# Nanobody variants against the PBCV-specific basic adaptor domain-containing protein

Target, PBCV-specific basic adaptor domain-containing protein (possibly a single domain): MGQRIGKEKIDREEGYLYFVGKDGYVWAAPMKHKTGGRKKKVGNEKIMKERGYMYYLDKGGYVAKAKMKNA

Starting nanobody, numbered sequentially rather than by an antibody scheme: EVQLVESGGGLVQAGGSLRLSCAASGFTLILYRVDWYRQAPGKQRVVVASIIGFGQTAYSNSVKGRFTISRDNAKNTVYLQMNSLKPEDTAVYYCAADEVYGVSDDPEEYWGQGTQVTVSS

Predicted starting complex, target first:
Amino acid sequence: MGQRIGKEKIDREEGYLYFVGKDGYVWAAPMKHKTGGRKKKVGNEKIMKERGYMYYLDKGGYVAKAKMKNA
Amino acid sequence: EVQLVESGGGLVQAGGSLRLSCAASGFTLILYRVDWYRQAPGKQRVVVASIIGFGQTAYSNSVKGRFTISRDNAKNTVYLQMNSLKPEDTAVYYCAADEVYGVSDDPEEYWGQGTQVTVSS
Repeated sequence: MGQRIGKEKIDREEGYLYFVGKDGYVWAAPMKHKTGGRKKKVGNEKIMKERGYMYYLDKGGYVAKAKMKNA
Repeated sequence: EVQLVESGGGLVQAGGSLRLSCAASGFTLILYRVDWYRQAPGKQRVVVASIIGFGQTAYSNSVKGRFTISRDNAKNTVYLQMNSLKPEDTAVYYCAADEVYGVSDDPEEYWGQGTQVTVSS
């Protein structure tokens, strides 16, 4: 279970996978195709990542974090 | 040593099911985007399912509703559950892991050697 920490709502588009990049912003990457589209930054909120946590976009479209106990 | 190993392929009758496994060693798979690809005889390799993070998924139209990609973090393994199999699903299936969280244009990719799935009519 994660803890929601983001204030910005990101609306998902079908065919894209969303992640929090190493730069702290939310990005969207299309399903891979050899000639397909490129990932794009879609968030304006910068998340300051803490060691030991994984950051992700939750079902509601907000950034959340969860502890990486399995890593 | 970094490895991805697919398993679970085989021969199955149409309408049947198989579960493929993609087990990673030498790196933590949850930190990667994992894709299942397939390559049918004489065709190009195409992506059929993708999973990132804590279970965000995407599917190609040809498998949506029939295939389910999932992840077991304790086993460092991604699965592809294939239901309602058709002869058209016959292919070598590959898993690939790609470090997607970086902003670089050329991330590292890891590939398995593939597992054959044959669906008889």

All structures and binding effects described here are computed predictions; none are measured.

1. Valine in place of the binder's Tyr101, together with glutamine in place of Glu109, is predicted to impair binding. In the starting design, Tyr101 rests against target Met54 and forms a backbone-to-backbone hydrogen bond with target Lys22, while Glu109 makes a salt bridge with target Lys32. With both CDR3 residues changed, the nanobody cannot be placed reliably, so its contacts are unknown and neither substitution can be singled out. The starting design remains the baseline.

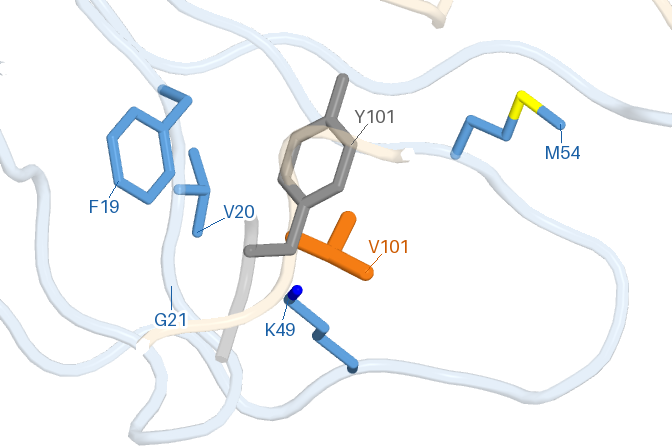
Valine in place of Tyr101 near target Phe19, Val20, Gly21 and Met54, with the old side chain gray, the new one orange and target residues blue. Each close-up shows one of several predicted models, with close polar atoms joined by dashes; the text follows the consensus of the predictions, so the two can differ.

2. Glutamine in place of Gly102, in CDR3, is a probable wash in the predictions. Both residues hydrogen-bond to target Lys39 through their backbone. That bond needs no particular side chain, and the neutral amide adds no contact of its own, which may explain the indifference. The baseline keeps glycine.

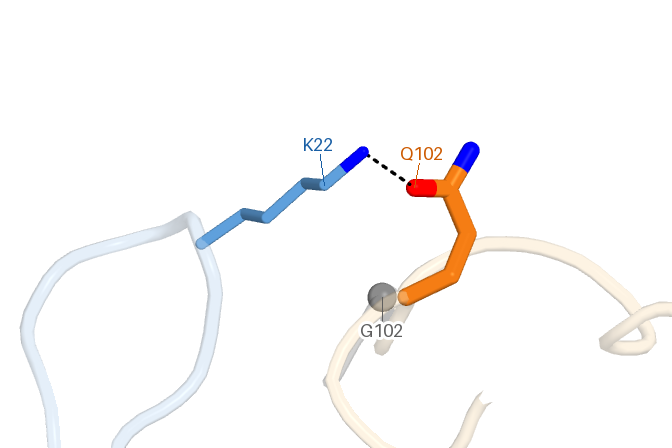
Glutamine in place of Gly102, shown with target Lys22.

3. If phenylalanine is introduced in place of Tyr101, the expected verdict for binding is no change. The backbone hydrogen bond with target Lys22 survives, and the ring lies against target Phe19 instead of Met54. The tyrosine hydroxyl therefore seems dispensable, with either ring able to find a nonpolar partner. Tyrosine stays.

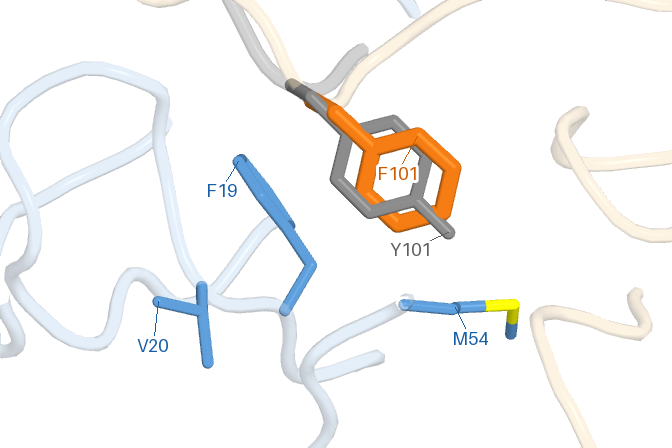
Phenylalanine in place of Tyr101, with target Phe19, Val20 and Met54.

4. Aspartate in place of Gly102 versus the baseline: stronger predicted binding. The position gives up its backbone hydrogen bond to target Lys39 and settles against target Lys22. Since neutral glutamine brings no gain here, the likely benefit is a negative charge near the lysine, although no salt bridge is modelled. This candidate becomes the baseline.

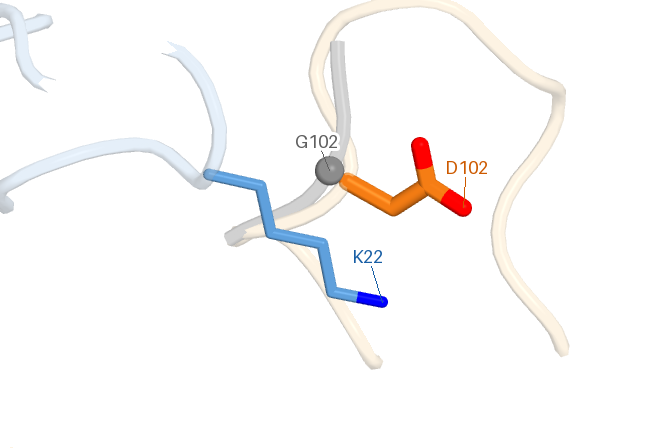
Aspartate in place of Gly102, beside target Lys22.

5. What leucine in place of Ala58, in CDR2, is predicted to do to binding is strengthen it. Alanine touches target Leu17 and Met31; leucine keeps both and also reaches target Gly15 and Tyr16. The larger hydrocarbon side chain plausibly covers this largely nonpolar patch more fully. Elsewhere, the backbone of binder Ser104 gains a hydrogen bond to target Lys39. Leu58 is carried forward alongside Asp102.

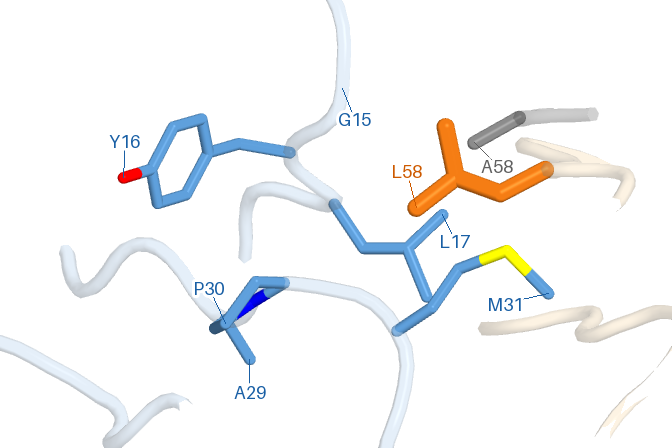
Leucine in place of Ala58, among target Gly15, Tyr16, Leu17 and Met31.

6. Glycine in place of Pro107, with lysine in place of Glu108, probably makes no difference to modelled binding. The proline only grazes target Lys39, and the glutamate and both replacements make no lasting contact with the target. Binder Ser104 loses its hydrogen bond to Lys39 at no evident net cost. These CDR3 positions appear peripheral, and neither substitution is kept.

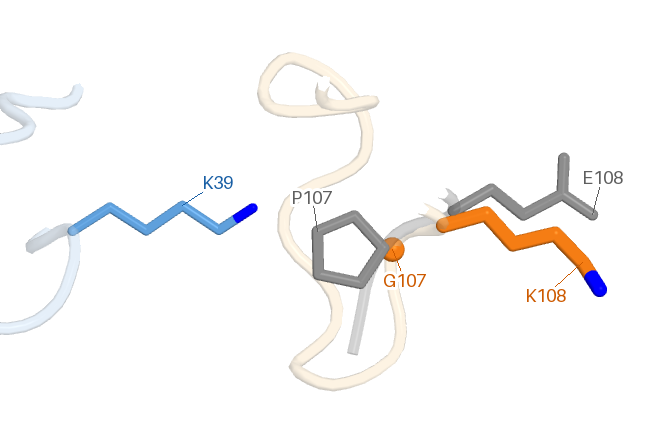
Glycine in place of Pro107 and lysine in place of Glu108, with target Lys39.

7. Serine in place of Thr57 and aspartate in place of Glu99 together give a predicted improvement. In CDR2, position 57 brushes target Leu17 with either side chain. In CDR3, Glu99 has no stable partner, whereas the shorter Asp99 forms a salt bridge with target Lys22. Binder Tyr101 now leans on that lysine instead of binder Asp102. Packing is lost between binder Gln56 and target Tyr18 and between binder Asp98 and target Lys32, and binder Arg33 comes close to the like charge of Lys32. The new salt bridge is a plausible cause of the gain, but the substitutions are not tested separately. Both enter the baseline.

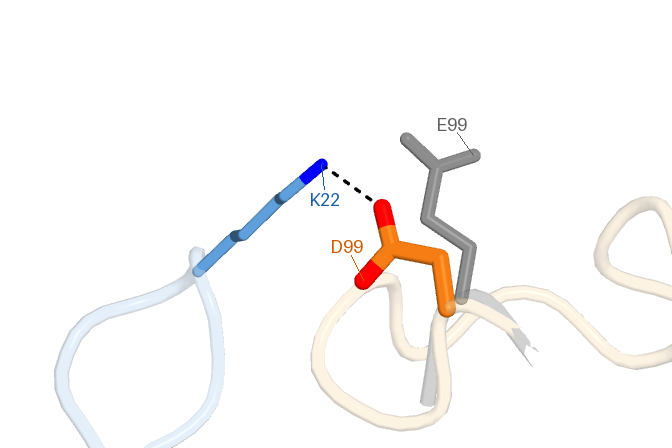
Aspartate in place of Glu99, shown with target Lys22.

8. With proline in place of Val103, in CDR3, the computed verdict is no change. Proline sits against target Asp23 and Trp27 as valine does, suggesting that either compact, nonpolar residue suits the spot. In the binder framework, Gln44 gains a hydrogen bond to target Lys34 and Val47 meets target Lys32, while binder Tyr101 stops packing against target Lys22. The baseline keeps valine.

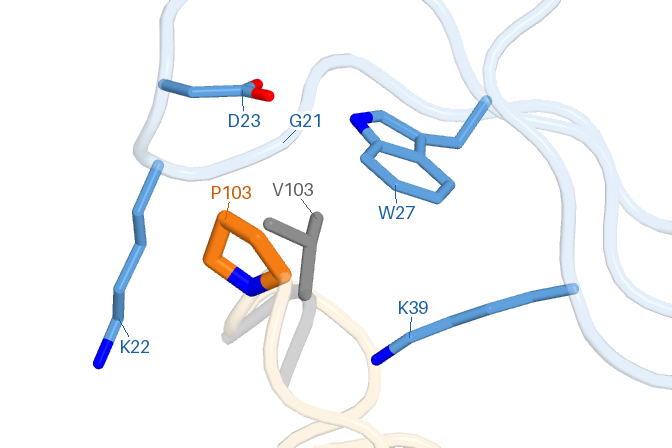
Proline in place of Val103, with target Lys22, Asp23, Trp27 and Lys39.

9. Alanine in place of Arg33 plus aspartate in place of Leu58, compared with the baseline: far weaker predicted binding. Arg33, in CDR1, hydrogen-bonds to the backbone of target Pro30 and lies along target Lys32; alanine does neither. Asp58 keeps contact with target Met31 and hydrogen-bonds to target His33, but lets go of Gly15, Tyr16 and Leu17. Binder Val47 shifts from target Met31 to Lys32, and a new salt bridge from binder Asp35 to that lysine does not make up the loss. Removing the arginine and placing a charge on a nonpolar patch could both contribute. The candidate is dropped.

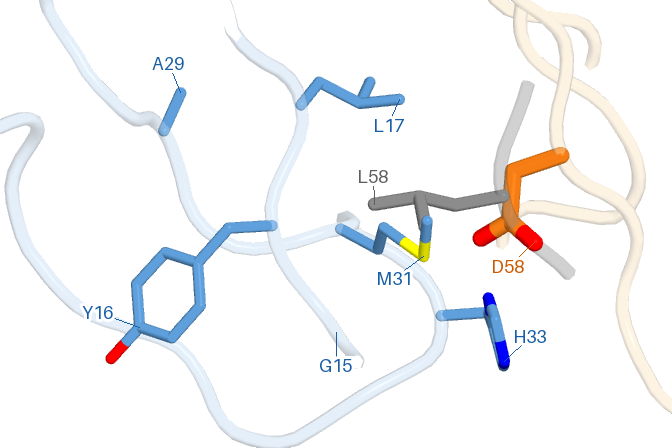
Aspartate in place of Leu58, with target Gly15, Tyr16, Leu17, Met31 and His33.

10. The expected effect of leucine in place of Ile30 and glycine in place of Asp102 is to weaken binding greatly. The direct contacts do not explain it: position 30, in CDR1, still meets target Met54, and position 102 has a backbone hydrogen bond to target Lys39 in both baseline and candidate. Among the changes elsewhere, binder Glu109 loses its salt bridge with target Lys32. Restoring glycine undoes the substitution that helps in candidate 4, which probably accounts for some of the drop, though leucine's different branching may also matter. The baseline stands.

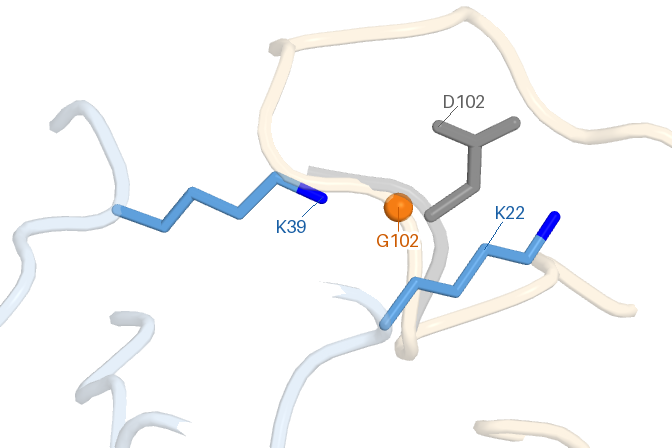
Glycine in place of Asp102, with target Lys22 and Lys39.

11. Phenylalanine in place of Leu31, with tryptophan in place of Val100, is predicted to impair binding severely. Both larger residues find partners: Phe31 in CDR1 presses on target Met68, which leucine hardly reaches, and Trp100 in CDR3 contacts target Ala29 as well as Phe19. However, position 100 loses its backbone hydrogen bond to target Lys39, binder Ile52 leaves target Phe19, and binder Val103 leaves target Asp23. The added bulk seems to displace neighboring contacts, although the share of each ring is unknown. Neither is kept.

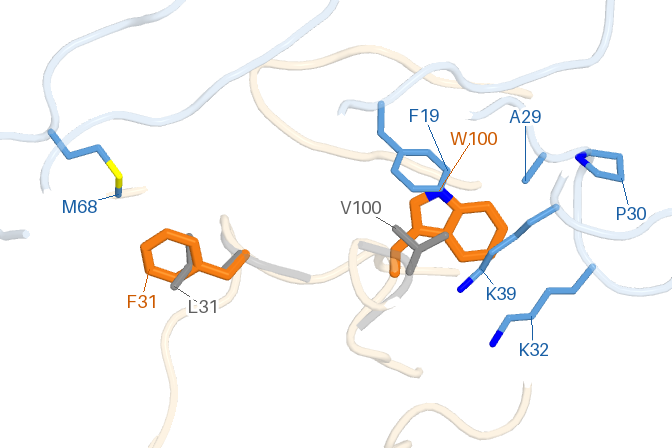
Tryptophan in place of Val100 and phenylalanine in place of Leu31, with target Phe19, Ala29, Lys39 and Met68.

12. Aspartate in place of both Arg33 and Phe54 on the binder: a large predicted impairment. In the baseline, Phe54 of CDR2 lies on target Met54, Tyr56 and Ala66, while Arg33 engages target Pro30 and Lys32. No dependable bound arrangement emerges for the candidate, so any explanation rests on those old contacts. A short carboxylate is probably a poor substitute for either a ring on a hydrophobic surface or a long hydrogen-bond donor. The baseline is unchanged.

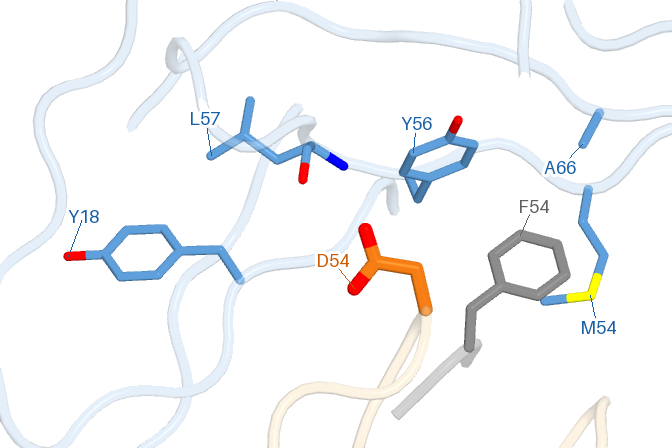
Aspartate in place of Phe54, with the candidate laid onto the baseline's pose near target Met54, Tyr56 and Ala66.

13. If threonine is introduced in place of Ile30 and aspartate in place of Leu58, the modelled verdict is severe impairment. Threonine only skims target Met54, against which isoleucine packs. Asp58 again leaves target Gly15, Tyr16 and Leu17, staying on Met31 and hydrogen-bonding to His33. As in candidate 9, binder Asp35 and Val47 engage target Lys32, with Val47 leaving Met31. The repeated pattern casts suspicion on Asp58, though it always comes with another substitution. This candidate is set aside.

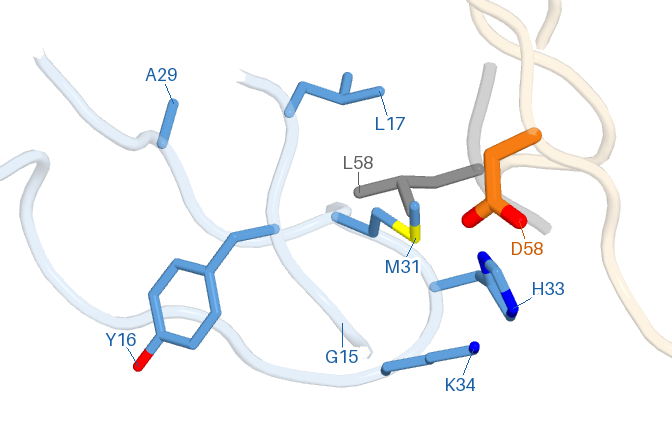
Aspartate in place of Leu58, with target Tyr16, Leu17, Met31, His33 and Lys34.

14. Glutamate in place of Asp102 versus the baseline: equivalent predicted binding. Glutamate preserves the backbone hydrogen bond to target Lys39 and also reaches target Lys22. The framework contacts seen in candidate 8 reappear, again without a net gain. The two acids perform alike, while glutamine does no better than glycine, so charge appears to matter more than length here. Aspartate is retained.

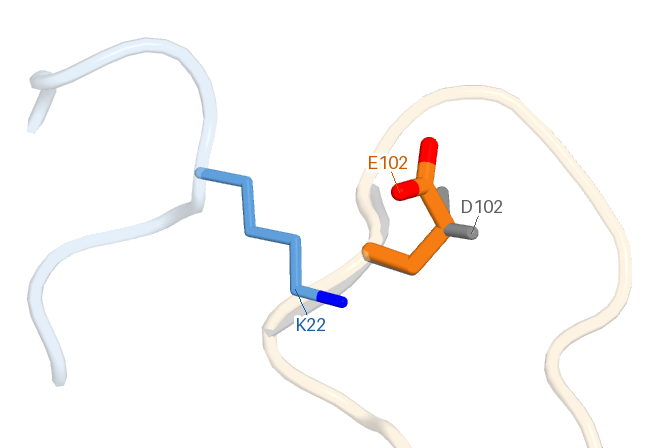
Glutamate in place of Asp102, beside target Lys22.

15. What glutamate in place of Asp99 and tyrosine in place of Val103 are computed to do is weaken binding sharply. Position 99 loses its salt bridge with target Lys22. Tyr103 abandons valine's site on target Asp23 and Trp27 for Phe19, Ala29 and Lys39, making hydrogen bonds to Pro30 and Lys39. Meanwhile, binder Tyr101 loses its hold on target Phe19 and its backbone bond with Lys22, and binder Val100 loses its bond to Lys39. CDR3 appears to rearrange, and its new contacts do not compensate. Either substitution could be responsible, and neither is carried forward.

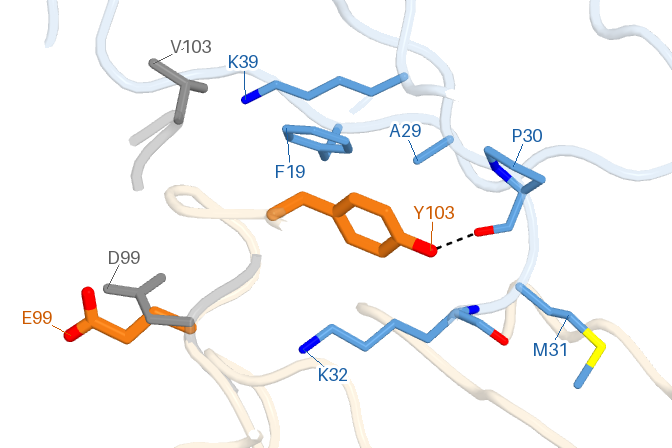
Tyrosine in place of Val103 and glutamate in place of Asp99, with the old binder laid onto the new pose near target Phe19, Ala29, Pro30 and Lys39.

16. Isoleucine in place of Leu58 probably leaves predicted binding as it is. It covers the same target residues, Gly15, Tyr16, Leu17 and Met31, suggesting that this patch responds to size and hydrophobicity more than to branching. Binder Lys64 gains a salt bridge with target Glu14, while binder Arg33 loses its hydrogen bond to target Pro30. Leucine stays in the baseline.

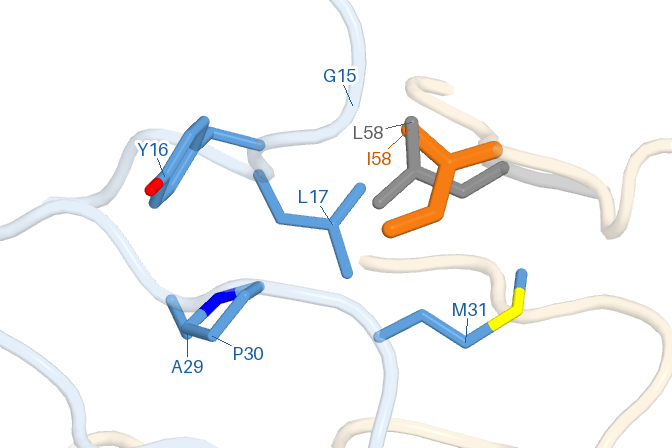
Isoleucine in place of Leu58, among target Gly15, Tyr16, Leu17 and Met31.

17. Histidine in place of the binder's Phe54 is a predicted impairment. It still contacts target Met54 and Tyr56 but no longer reaches Ala66. The smaller, more polar ring probably covers this hydrophobic surface less well, and here no second substitution clouds the comparison. The baseline keeps phenylalanine.

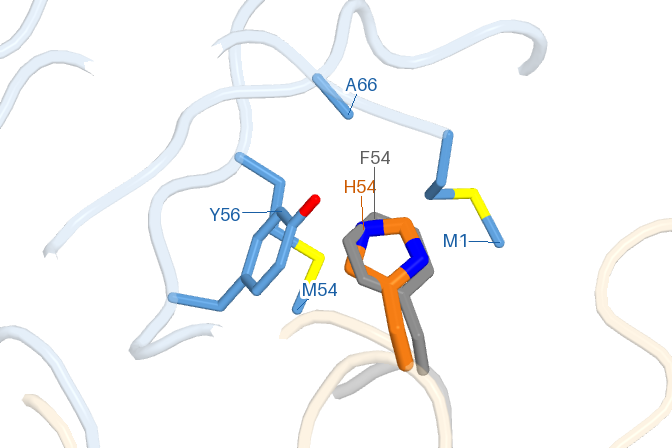
Histidine in place of Phe54, with target Met1, Met54, Tyr56 and Ala66.

The best design overall is candidate 7: EVQLVESGGGLVQAGGSLRLSCAASGFTLILYRVDWYRQAPGKQRVVVASIIGFGQSLYSNSVKGRFTISRDNAKNTVYLQMNSLKPEDTAVYYCAADDVYDVSDDPEEYWGQGTQVTVSS

It carries serine in place of Thr57, leucine in place of Ala58, and aspartate in place of both Glu99 and Gly102. Its predicted binding is far better than that of the starting design, and its interface is modelled with confidence.

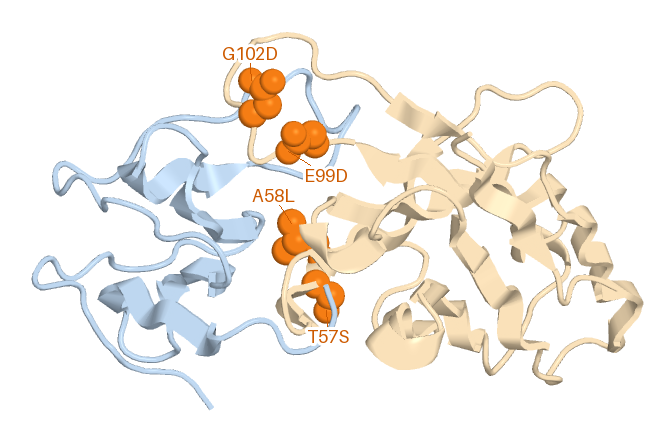
The whole final complex, with the target pale blue, the binder pale orange and the side chains that differ from the start as orange spheres.

Against this target, the predictions favor a binder that covers the nonpolar strand surface with well-fitted side chains. Binder position 58 does best with leucine or isoleucine against target Gly15, Tyr16, Leu17 and Met31. Position 54 prefers phenylalanine to histidine over target Met54, Tyr56 and Ala66. Binder Ile30, Val47, Ile52 and Val100 extend this packing, along with tyrosine or phenylalanine at 101 and compact valine or proline at 103.

Around that surface, the predictions favor an acidic CDR3 facing the target's basic loops. Binder Asp99 pairs with target Lys22, and either acid serves nearby at 102. Binder Asp98 and Glu109 pair with target Lys32, and binder Asp105 with target Arg38. Hydrogen bonds from binder Arg33, Gln56 and Tyr101 to the target backbone complete the interface.

The predictions disfavor candidates that put a charge at binder position 54 or 58, replace Arg33 or Ile30, bring bulky rings to 31, 100 or 103, or remove the ring at 101 together with the acid at 109. These warnings come from paired substitutions, so the cost of each alone remains uncertain.